The binder covered a mostly helical surface of a bacterial DUF86 domain-containing protein, where exposed tyrosines and small nonpolar residues lay among arginines, histidines and an aspartate, beside a lysine-bearing loop. All structures and binding outcomes here were computed, and none was measured in an experiment.

Target sequence: MKVDRDRVLAYITEIRASIDTLRNYAKLDRQAFLSSPITIRDTRYCFIIACQAAIDLCYHLNARLTKKAPTDYSNCFELLGESAHFNKEILKKMALMARLRNLLVHHYIKVDNERVYEKLKEIDCFEDFIKELETIIEN

Starting minibinder, 89 residues: MIEKLIKGVKNPEERKLGYRFLREYEEVFEKAIKDKKEKNKKFRERLRIISRRISSLANKSIFKLARIFMKLIEAVKEGKDIVEVFENA

Here is the predicted structure of the unmutated complex.
Amino acid sequence: MKVDRDRVLAYITEIRASIDTLRNYAKLDRQAFLSSPITIRDTRYCFIIACQAAIDLCYHLNARLTKKAPTDYSNCFELLGESAHFNKEILKKMALMARLRNLLVHHYIKVDNERVYEKLKEIDCFEDFIKELETIIEN
Amino acid sequence: MIEKLIKGVKNPEERKLGYRFLREYEEVFEKAIKDKKEKNKKFRERLRIISRRISSLANKSIFKLARIFMKLIEAVKEGKDIVEVFENA
């Protein structure tokens, strides 16, 4: 059996819910974002949740489709480009998001709020990844 | 089996992620065994040997453990000795 469709849909739902919130915050200009501690904290949280769900999804795909074991969280996405017909530019962006998740969880003091705001401009990769995945599992 | 491996991971957030990560590979391993219909007593004893020796993997990263699972999955599919593959991993 290849993928567990129910599990994949659950991860997709979680990613989409988190990026919907992030897209709303992305509409704020820089000064409005940086002056709102509540928005900053929720943005950081939503990034962590979206990245975590994407990483869990990537583990599922590698265990079942590529038959490879990643060496770290960002390598997980890189392996999909080698074995499972994903667009490599989308996977490169997702690997960078996996690195952001590690920084936000383990080195949160070193990730300043301005850097978090700039990452809001890069969240389209989540939906791009989901759409590529949906095409692959439909076939 | 995974609970024993994860006890060596000290950071609580990495324990949660590591559990979900290793479960994905363990599920594929269990399916490979079931698909091969390995029910004989000799094969089950070899699985017990791996289970008892899993504690020797303390301090290994979850990524190394996933690689071991992949080697075991291939060993089952190819009919190789899973204890030998485990010990050489």
């Amino acid at each position: 059996m290849k993928v567990d469709r129910d599990r994949v849909l659950a991860y997709i739902t979680e990613i989409r819910a988190s990026i919907d919130t992030l897209r709303n915050y992305a509409k704020l200009d820089r000064q409005a974002f940086l002056s709102s501690p509540i928005t900053i904290r929720d943005t950081r949280y939503c990034f962590i949740i979206a990245c975590q769900a994407a990483i869990d999804l990537c583990y599922h795909l590698n265990a079942r489709l590529t038959k490879k074991a990643p060496t770290d969280y960002s390598n997980c996405f890189e392996l999909l480009g080698e074995s499972a017909h994903f667009n490599k530019e989308i996977l490169k962006k997702m690997a960078l998001m996996a690195r952001l998740r590690n920084l936000l969880v383990h080195h949160y003091i070193k990730v300043d709020n301005e850097r978090v705001y700039e990452k809001l401009k890069e969240i389209d990769c989540f939906e791009d990844f989901i759409k590529e995945l949906e095409t692959i599992i439909e076939n | 089996m995974i609970e024993k491996l994860i006890k060596g991971v000290k950071n609580p957030e990495e324990r949660k992620l590591g559990y979900r990560f290793l479960r994905e590979y363990e599920e594929v391993f269990e399916k490979a065994i079931k698909d091969k219909k390995e029910k004989n007593k000799k094969f089950r004893e070899r699985l017990r040997i791996i289970s008892r020796r899993i504690s020797s993997l303390a301090n290994k990263s979850i990524f190394k453990l996933a690689r071991i699972f992949m080697k075991l999955i291939e060993a089952v599919k190819e009919g190789k000795d899973i204890v030998e593959v485990f010990e050489n991993a």

The binder's second helix supplied most of the contacts, while its fourth helix met the target loop from Lys67 to Asp72. Each design was made from the running best, and its mutations were carried forward only if it ranked higher.

The first design, F63L, changed a fourth-helix phenylalanine that rested against target Pro70, Thr71, Asp72 and Tyr73. Predicted affinity went down. The variant could not be placed reliably, but leucine may have been too small to cover the same stretch as the ring.

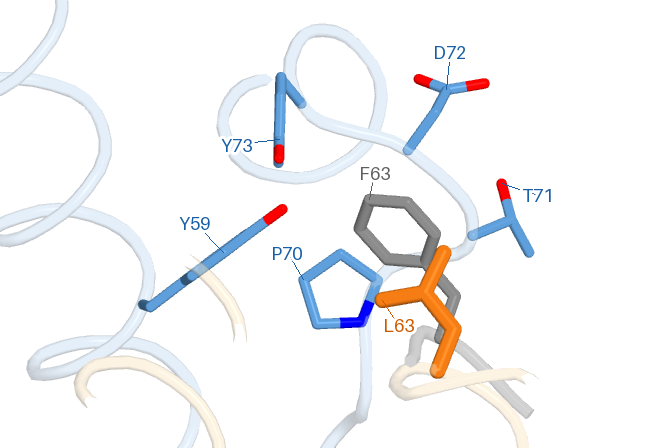
F63L is shown with the old side chain in gray, the new one in orange, and target Tyr59 and Pro70 to Tyr73 in blue. In every panel, a dashed line is a polar contact in that particular model; only those that persist from model to model count as bonds in the text.

The R23K design altered a second-helix arginine close to the like-charged target Arg7. It was predicted to be the weaker binder. Its position on the target was uncertain. Lysine kept the positive charge, so the shape or hydrogen bonding of arginine may have mattered.

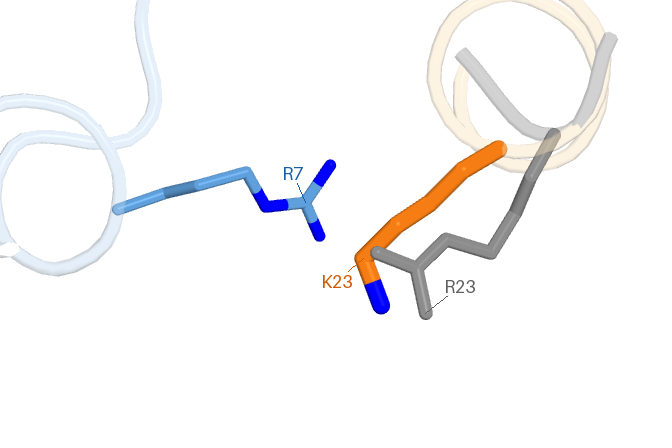
R23K is overlaid on the earlier design's pose near target Arg7.

F21M replaced a second-helix ring that touched target Tyr59 and Pro70. Modelled binding improved, and this design became the running best. Methionine retained only the Tyr59 contact. Its flexible chain may have fitted more easily, though the contacts alone did not explain the gain.

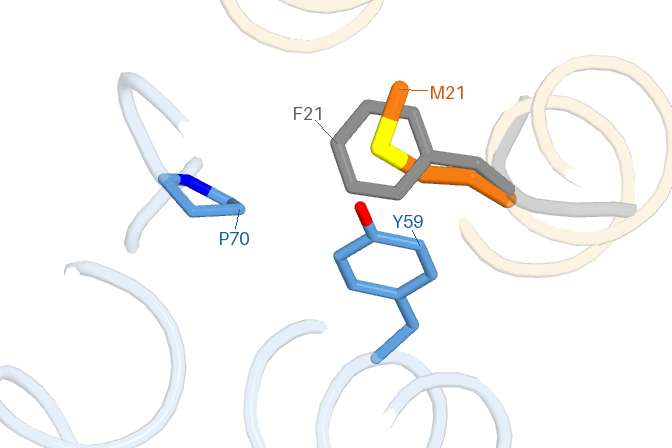
F21M is shown beside target Tyr59 and Pro70.

R67K changed a fourth-helix arginine that only grazed target Ala69. It appeared to hurt predicted binding severely. No dependable pose emerged, and so faint a contact could not account for so large a loss.

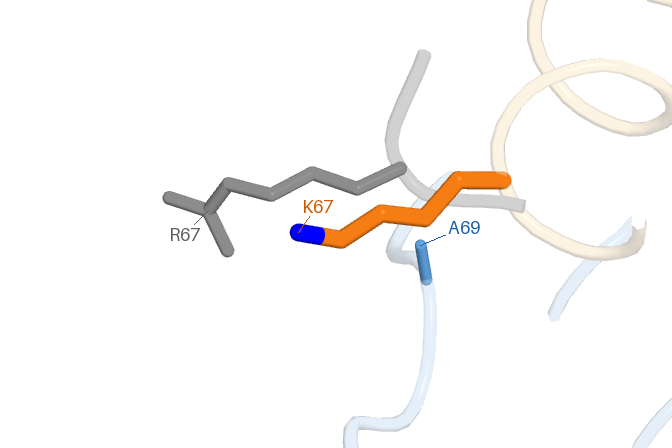
R67K is shown near target Ala69.

V28A shortened a second-helix valine nestled against target Met1, Ala63 and Arg64. Computed affinity fell. Alanine reached only Ala63, and binder Glu24 and Glu27 lost their salt bridges to target Arg64. The branched valine probably helped seat this end of the helix.

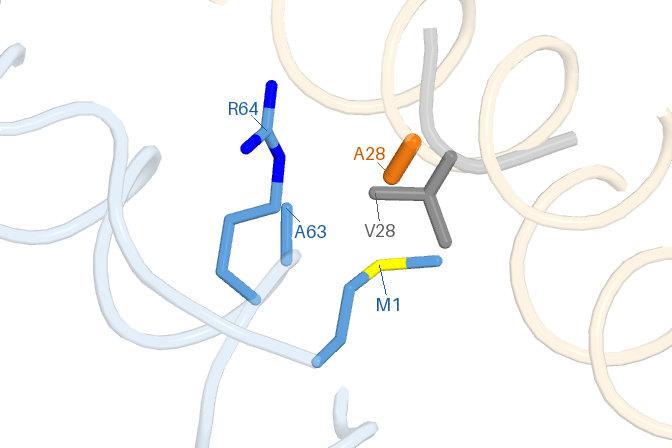
V28A is shown with target Met1, Ala63 and Arg64.

The Y25F design removed the hydroxyl from a second-helix tyrosine that lay against target Ala63, Lys68 and Ala69 and hydrogen-bonded to the Lys68 backbone. It was a far weaker binder in the prediction. No pose was reliable, suggesting that the hydroxyl had anchored the ring to the loop.

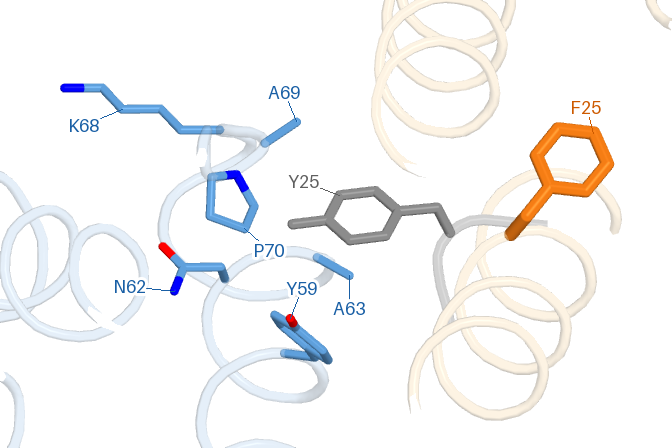
Y25F is overlaid on the earlier design's pose near target Ala63, Lys68 and Ala69.

E13W put tryptophan in place of a second-helix glutamate touching target Val105. Modelled binding was badly impaired. The binder's placement became uncertain, perhaps because the bulky indole did not fit where a slender, charged chain had.

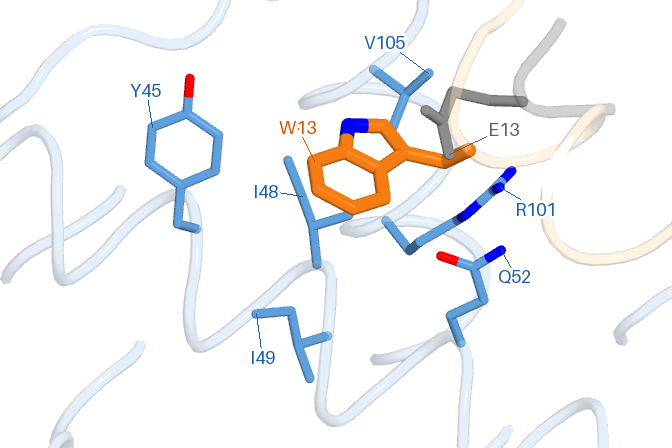
E13W is shown with target residues including Gln52, Arg101 and Val105.

I62P replaced a fourth-helix isoleucine that brushed target Tyr73. It seemed to help predicted binding and was carried forward. Proline made no lasting target contact. Binder Arg20 gained contact with target Gln52, while binder Glu14 lost its polar bonds to target Tyr73, Arg101 and His106. These shifts did not explain the gain, although proline may have usefully stiffened the backbone.

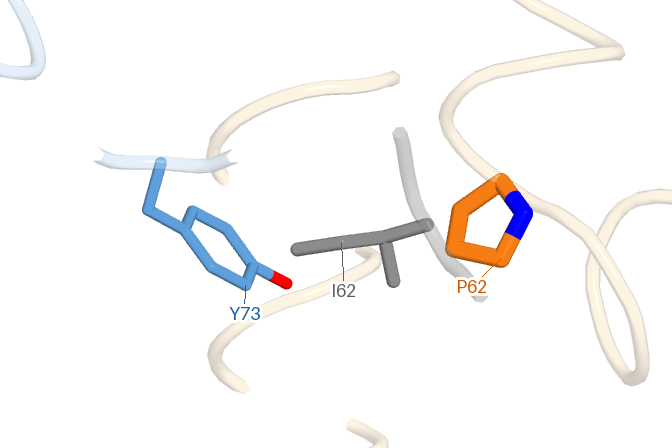
I62P is shown near target Tyr73.

A66Y enlarged a fourth-helix alanine that scarcely reached target Ala69. Predicted affinity dropped sharply. There was no trustworthy pose, and the space beside the target loop was probably too tight for a ring.

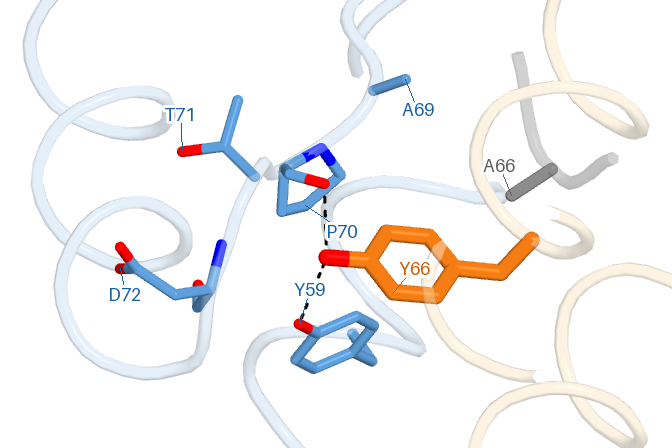
A66Y is shown with target Tyr59 and Ala69 to Asp72.

The next design combined V28Y and M70Y. Binder Val28 had touched target Ala63 and Arg64, and Met70, on the fourth helix, had touched target Lys67. The variant was predicted to bind far more weakly. It could not be positioned with confidence. Crowding was plausible, but neither mutation could be blamed alone.

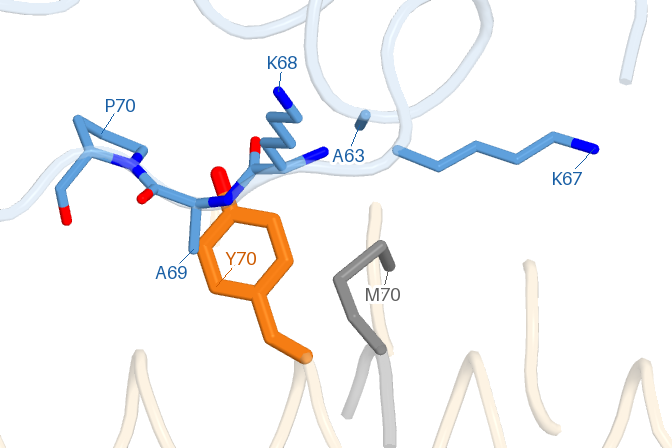
M70Y is overlaid on the earlier design's pose near target Ala63 and Lys67 to Pro70.

K77E reversed the charge of a fourth-helix lysine near target Lys67. It had essentially no net effect on modelled binding and was not kept. Glutamate only skimmed Lys67, which may have limited any benefit. Elsewhere, binder Glu14 regained bonds to target Tyr73 and Arg101, while contacts with target Gln52 and Tyr11 were lost.

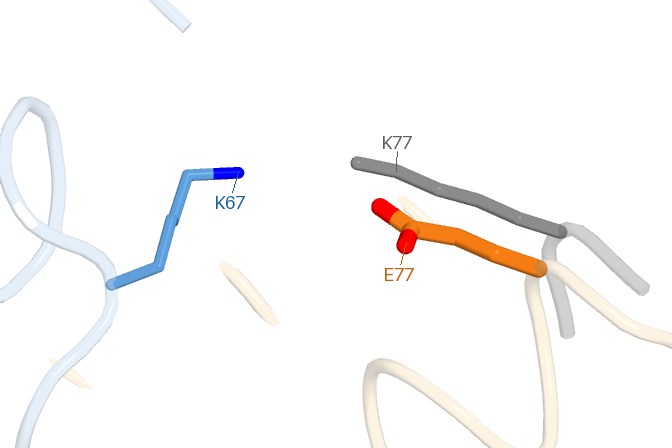
K77E is shown beside target Lys67.

R23Y removed the binder's positive charge next to target Arg7. It appeared to hurt predicted binding. Tyrosine found no stable partner on the target. Since lysine had also fared worse, arginine probably offered something that outweighed the repulsion.

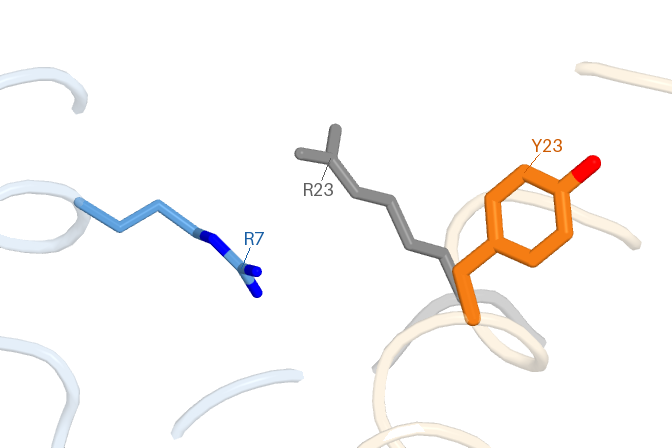
R23Y is shown beside target Arg7.

G18A added a methyl group to a second-helix glycine in faint contact with target Tyr73. Computed affinity rose, making this the running best. Alanine had no persistent target contact, but binder Glu13 gained a hydrogen bond to target Gln52, and binder Glu14 regained one to Tyr73. Binder Arg20 and Glu24 lost contacts with target Gln52 and Tyr11, respectively. Alanine favors helices more than glycine does and may have steadied this segment.

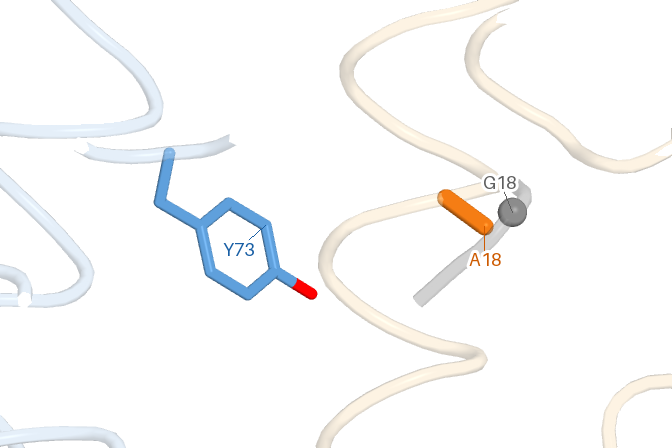
G18A is shown near target Tyr73.

The M70K design put a charge where binder methionine had leaned on target Lys67 and Ala69. It was much the weaker binder in the prediction. Lysine touched target Lys67 and Lys68 and hydrogen-bonded to the Lys67 backbone, but binder Tyr25 lost packing against target Lys68 and Pro70. Repulsion among the lysines and disturbance of Tyr25 likely outweighed the new bond.

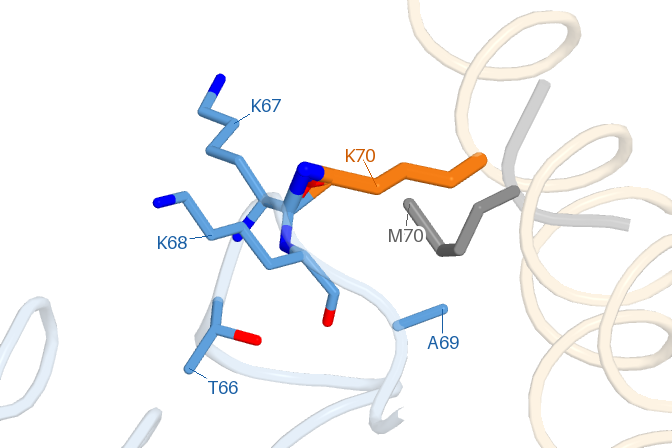
M70K is shown with target Thr66 to Ala69.

M70F exchanged the same methionine, against target Lys67 and Ala69, for a ring. Modelled binding suffered. Phenylalanine met target Ala63, Lys67 and Lys68, while among other shifts binder Glu13 and Leu17 lost hold of target Gln52. The rigid ring may have nudged the whole binder out of its earlier fit.

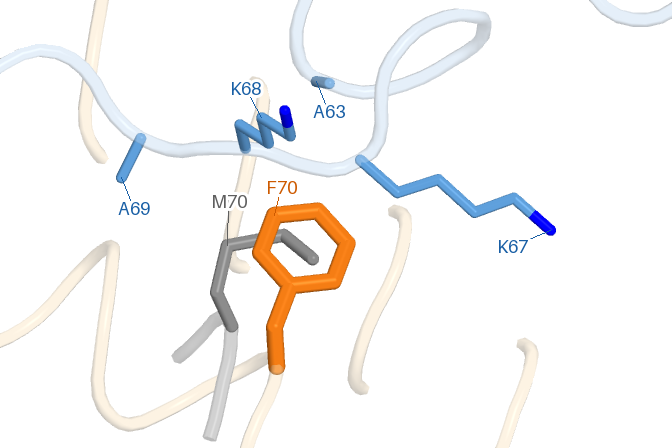
M70F is shown with target Ala63 and Lys67 to Ala69.

Y25F was tried again on the newer running best, where the tyrosine touched target Ala63 and Lys68 to Pro70 and still bonded to the Lys68 backbone. It appeared to hurt predicted binding greatly. Phenylalanine kept only Ala63 and Ala69, and binder Arg23 and Glu24 lost bonds to target Tyr11 and Arg64, respectively. Both Y25F designs thus pointed to the hydroxyl as an anchor.

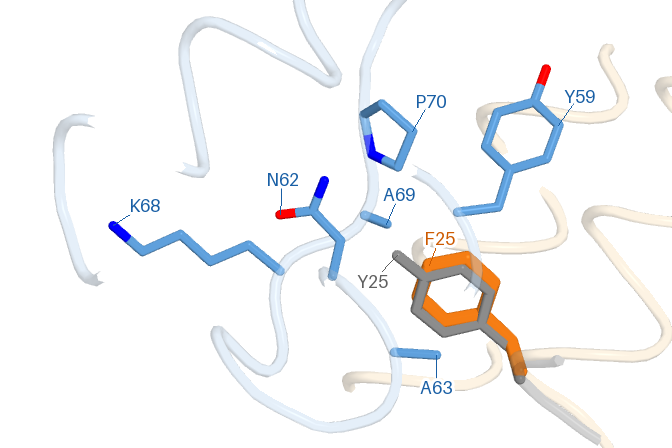
Y25F is shown with target residues including Ala63, Lys68, Ala69 and Pro70.

E24I replaced a second-helix glutamate that formed salt bridges with target Arg7 and Arg64, lay against Tyr59 and His60, and hydrogen-bonded to His60. Predicted affinity fell steeply. No reliable pose remained, probably because isoleucine could satisfy none of the polar partners in this basic patch.

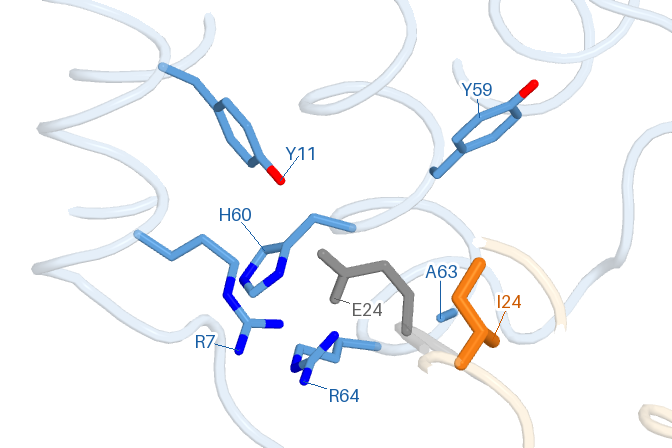
E24I is overlaid on the earlier design's pose near target Arg7, Tyr59, His60 and Arg64.

Another design paired K31Y with K77E. Binder Lys31, on the second helix, had touched target Met1, and binder Lys77 had sat near target Lys67. This was the stronger predicted binder, and both mutations were kept. Tyr31 rested on Met1 and Glu77 formed a salt bridge with Lys67, although binder Arg23 and Glu24 lost their bonds to target Tyr11 and Arg64. Better packing and charge pairing may both have helped. K77E had been neutral on an earlier background and K31Y was never tried alone, so the credit could not be divided.

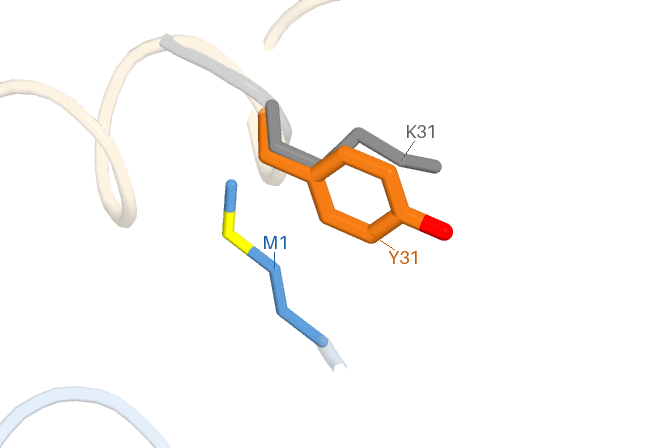
K31Y is shown beside target Met1.

N11W changed a binder loop asparagine that touched target His106. Modelled binding weakened. Tryptophan made no consistent target contact, and binder Glu13 and Glu77 lost their bonds to target Gln52 and Lys67, suggesting a shift across the interface.

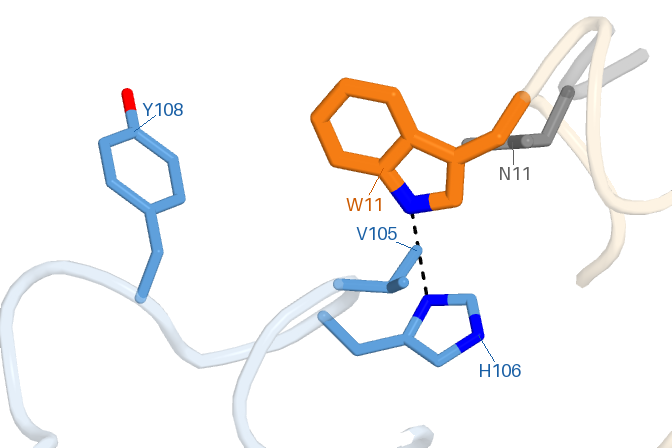
N11W is shown with target Val105, His106 and Tyr108.

The best design overall carried F21M, I62P, G18A, K31Y and K77E. Its predicted binding was far better than that of the start, and its interface was modelled with confidence.

Final sequence: MIEKLIKGVKNPEERKLAYRMLREYEEVFEYAIKDKKEKNKKFRERLRIISRRISSLANKSPFKLARIFMKLIEAVEEGKDIVEVFENA

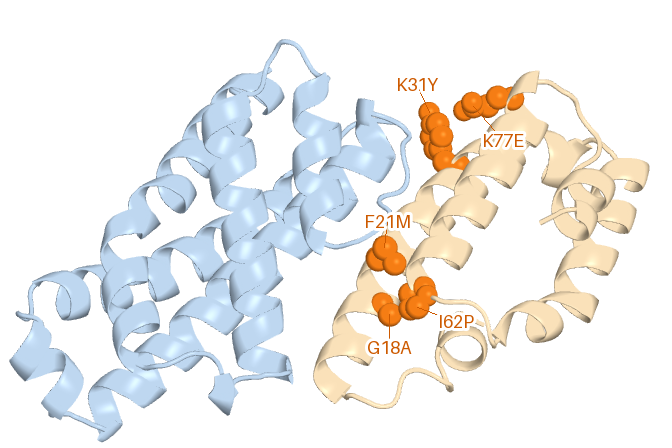
The final complex is shown with the target in pale blue, the binder in pale orange and the mutated side chains as orange spheres.

The predictions favored a binder with Glu24 in the basic patch around target Arg7 and His60, and Tyr25 bonded through its hydroxyl to the target Lys68 backbone. Around these, they preferred aromatic Phe63 against target Pro70 to Tyr73, branched Val28 against target Ala63, and flexible methionines at binder positions 21 and 70, against target Tyr59 and the lysine loop. Binder Glu14, Leu17, Arg20 and Glu27 also carried contacts but were never varied. Binder Ala18 and Pro62 were favored without steady target contact, and Tyr31 and Glu77 were favored as a pair. The predictions argued against large rings at binder positions 11, 13, 66 and 70, a positive charge at 70 and a nonpolar residue at 24. They also favored leaving binder Arg23 and Arg67 alone, since even lysine fared worse at both.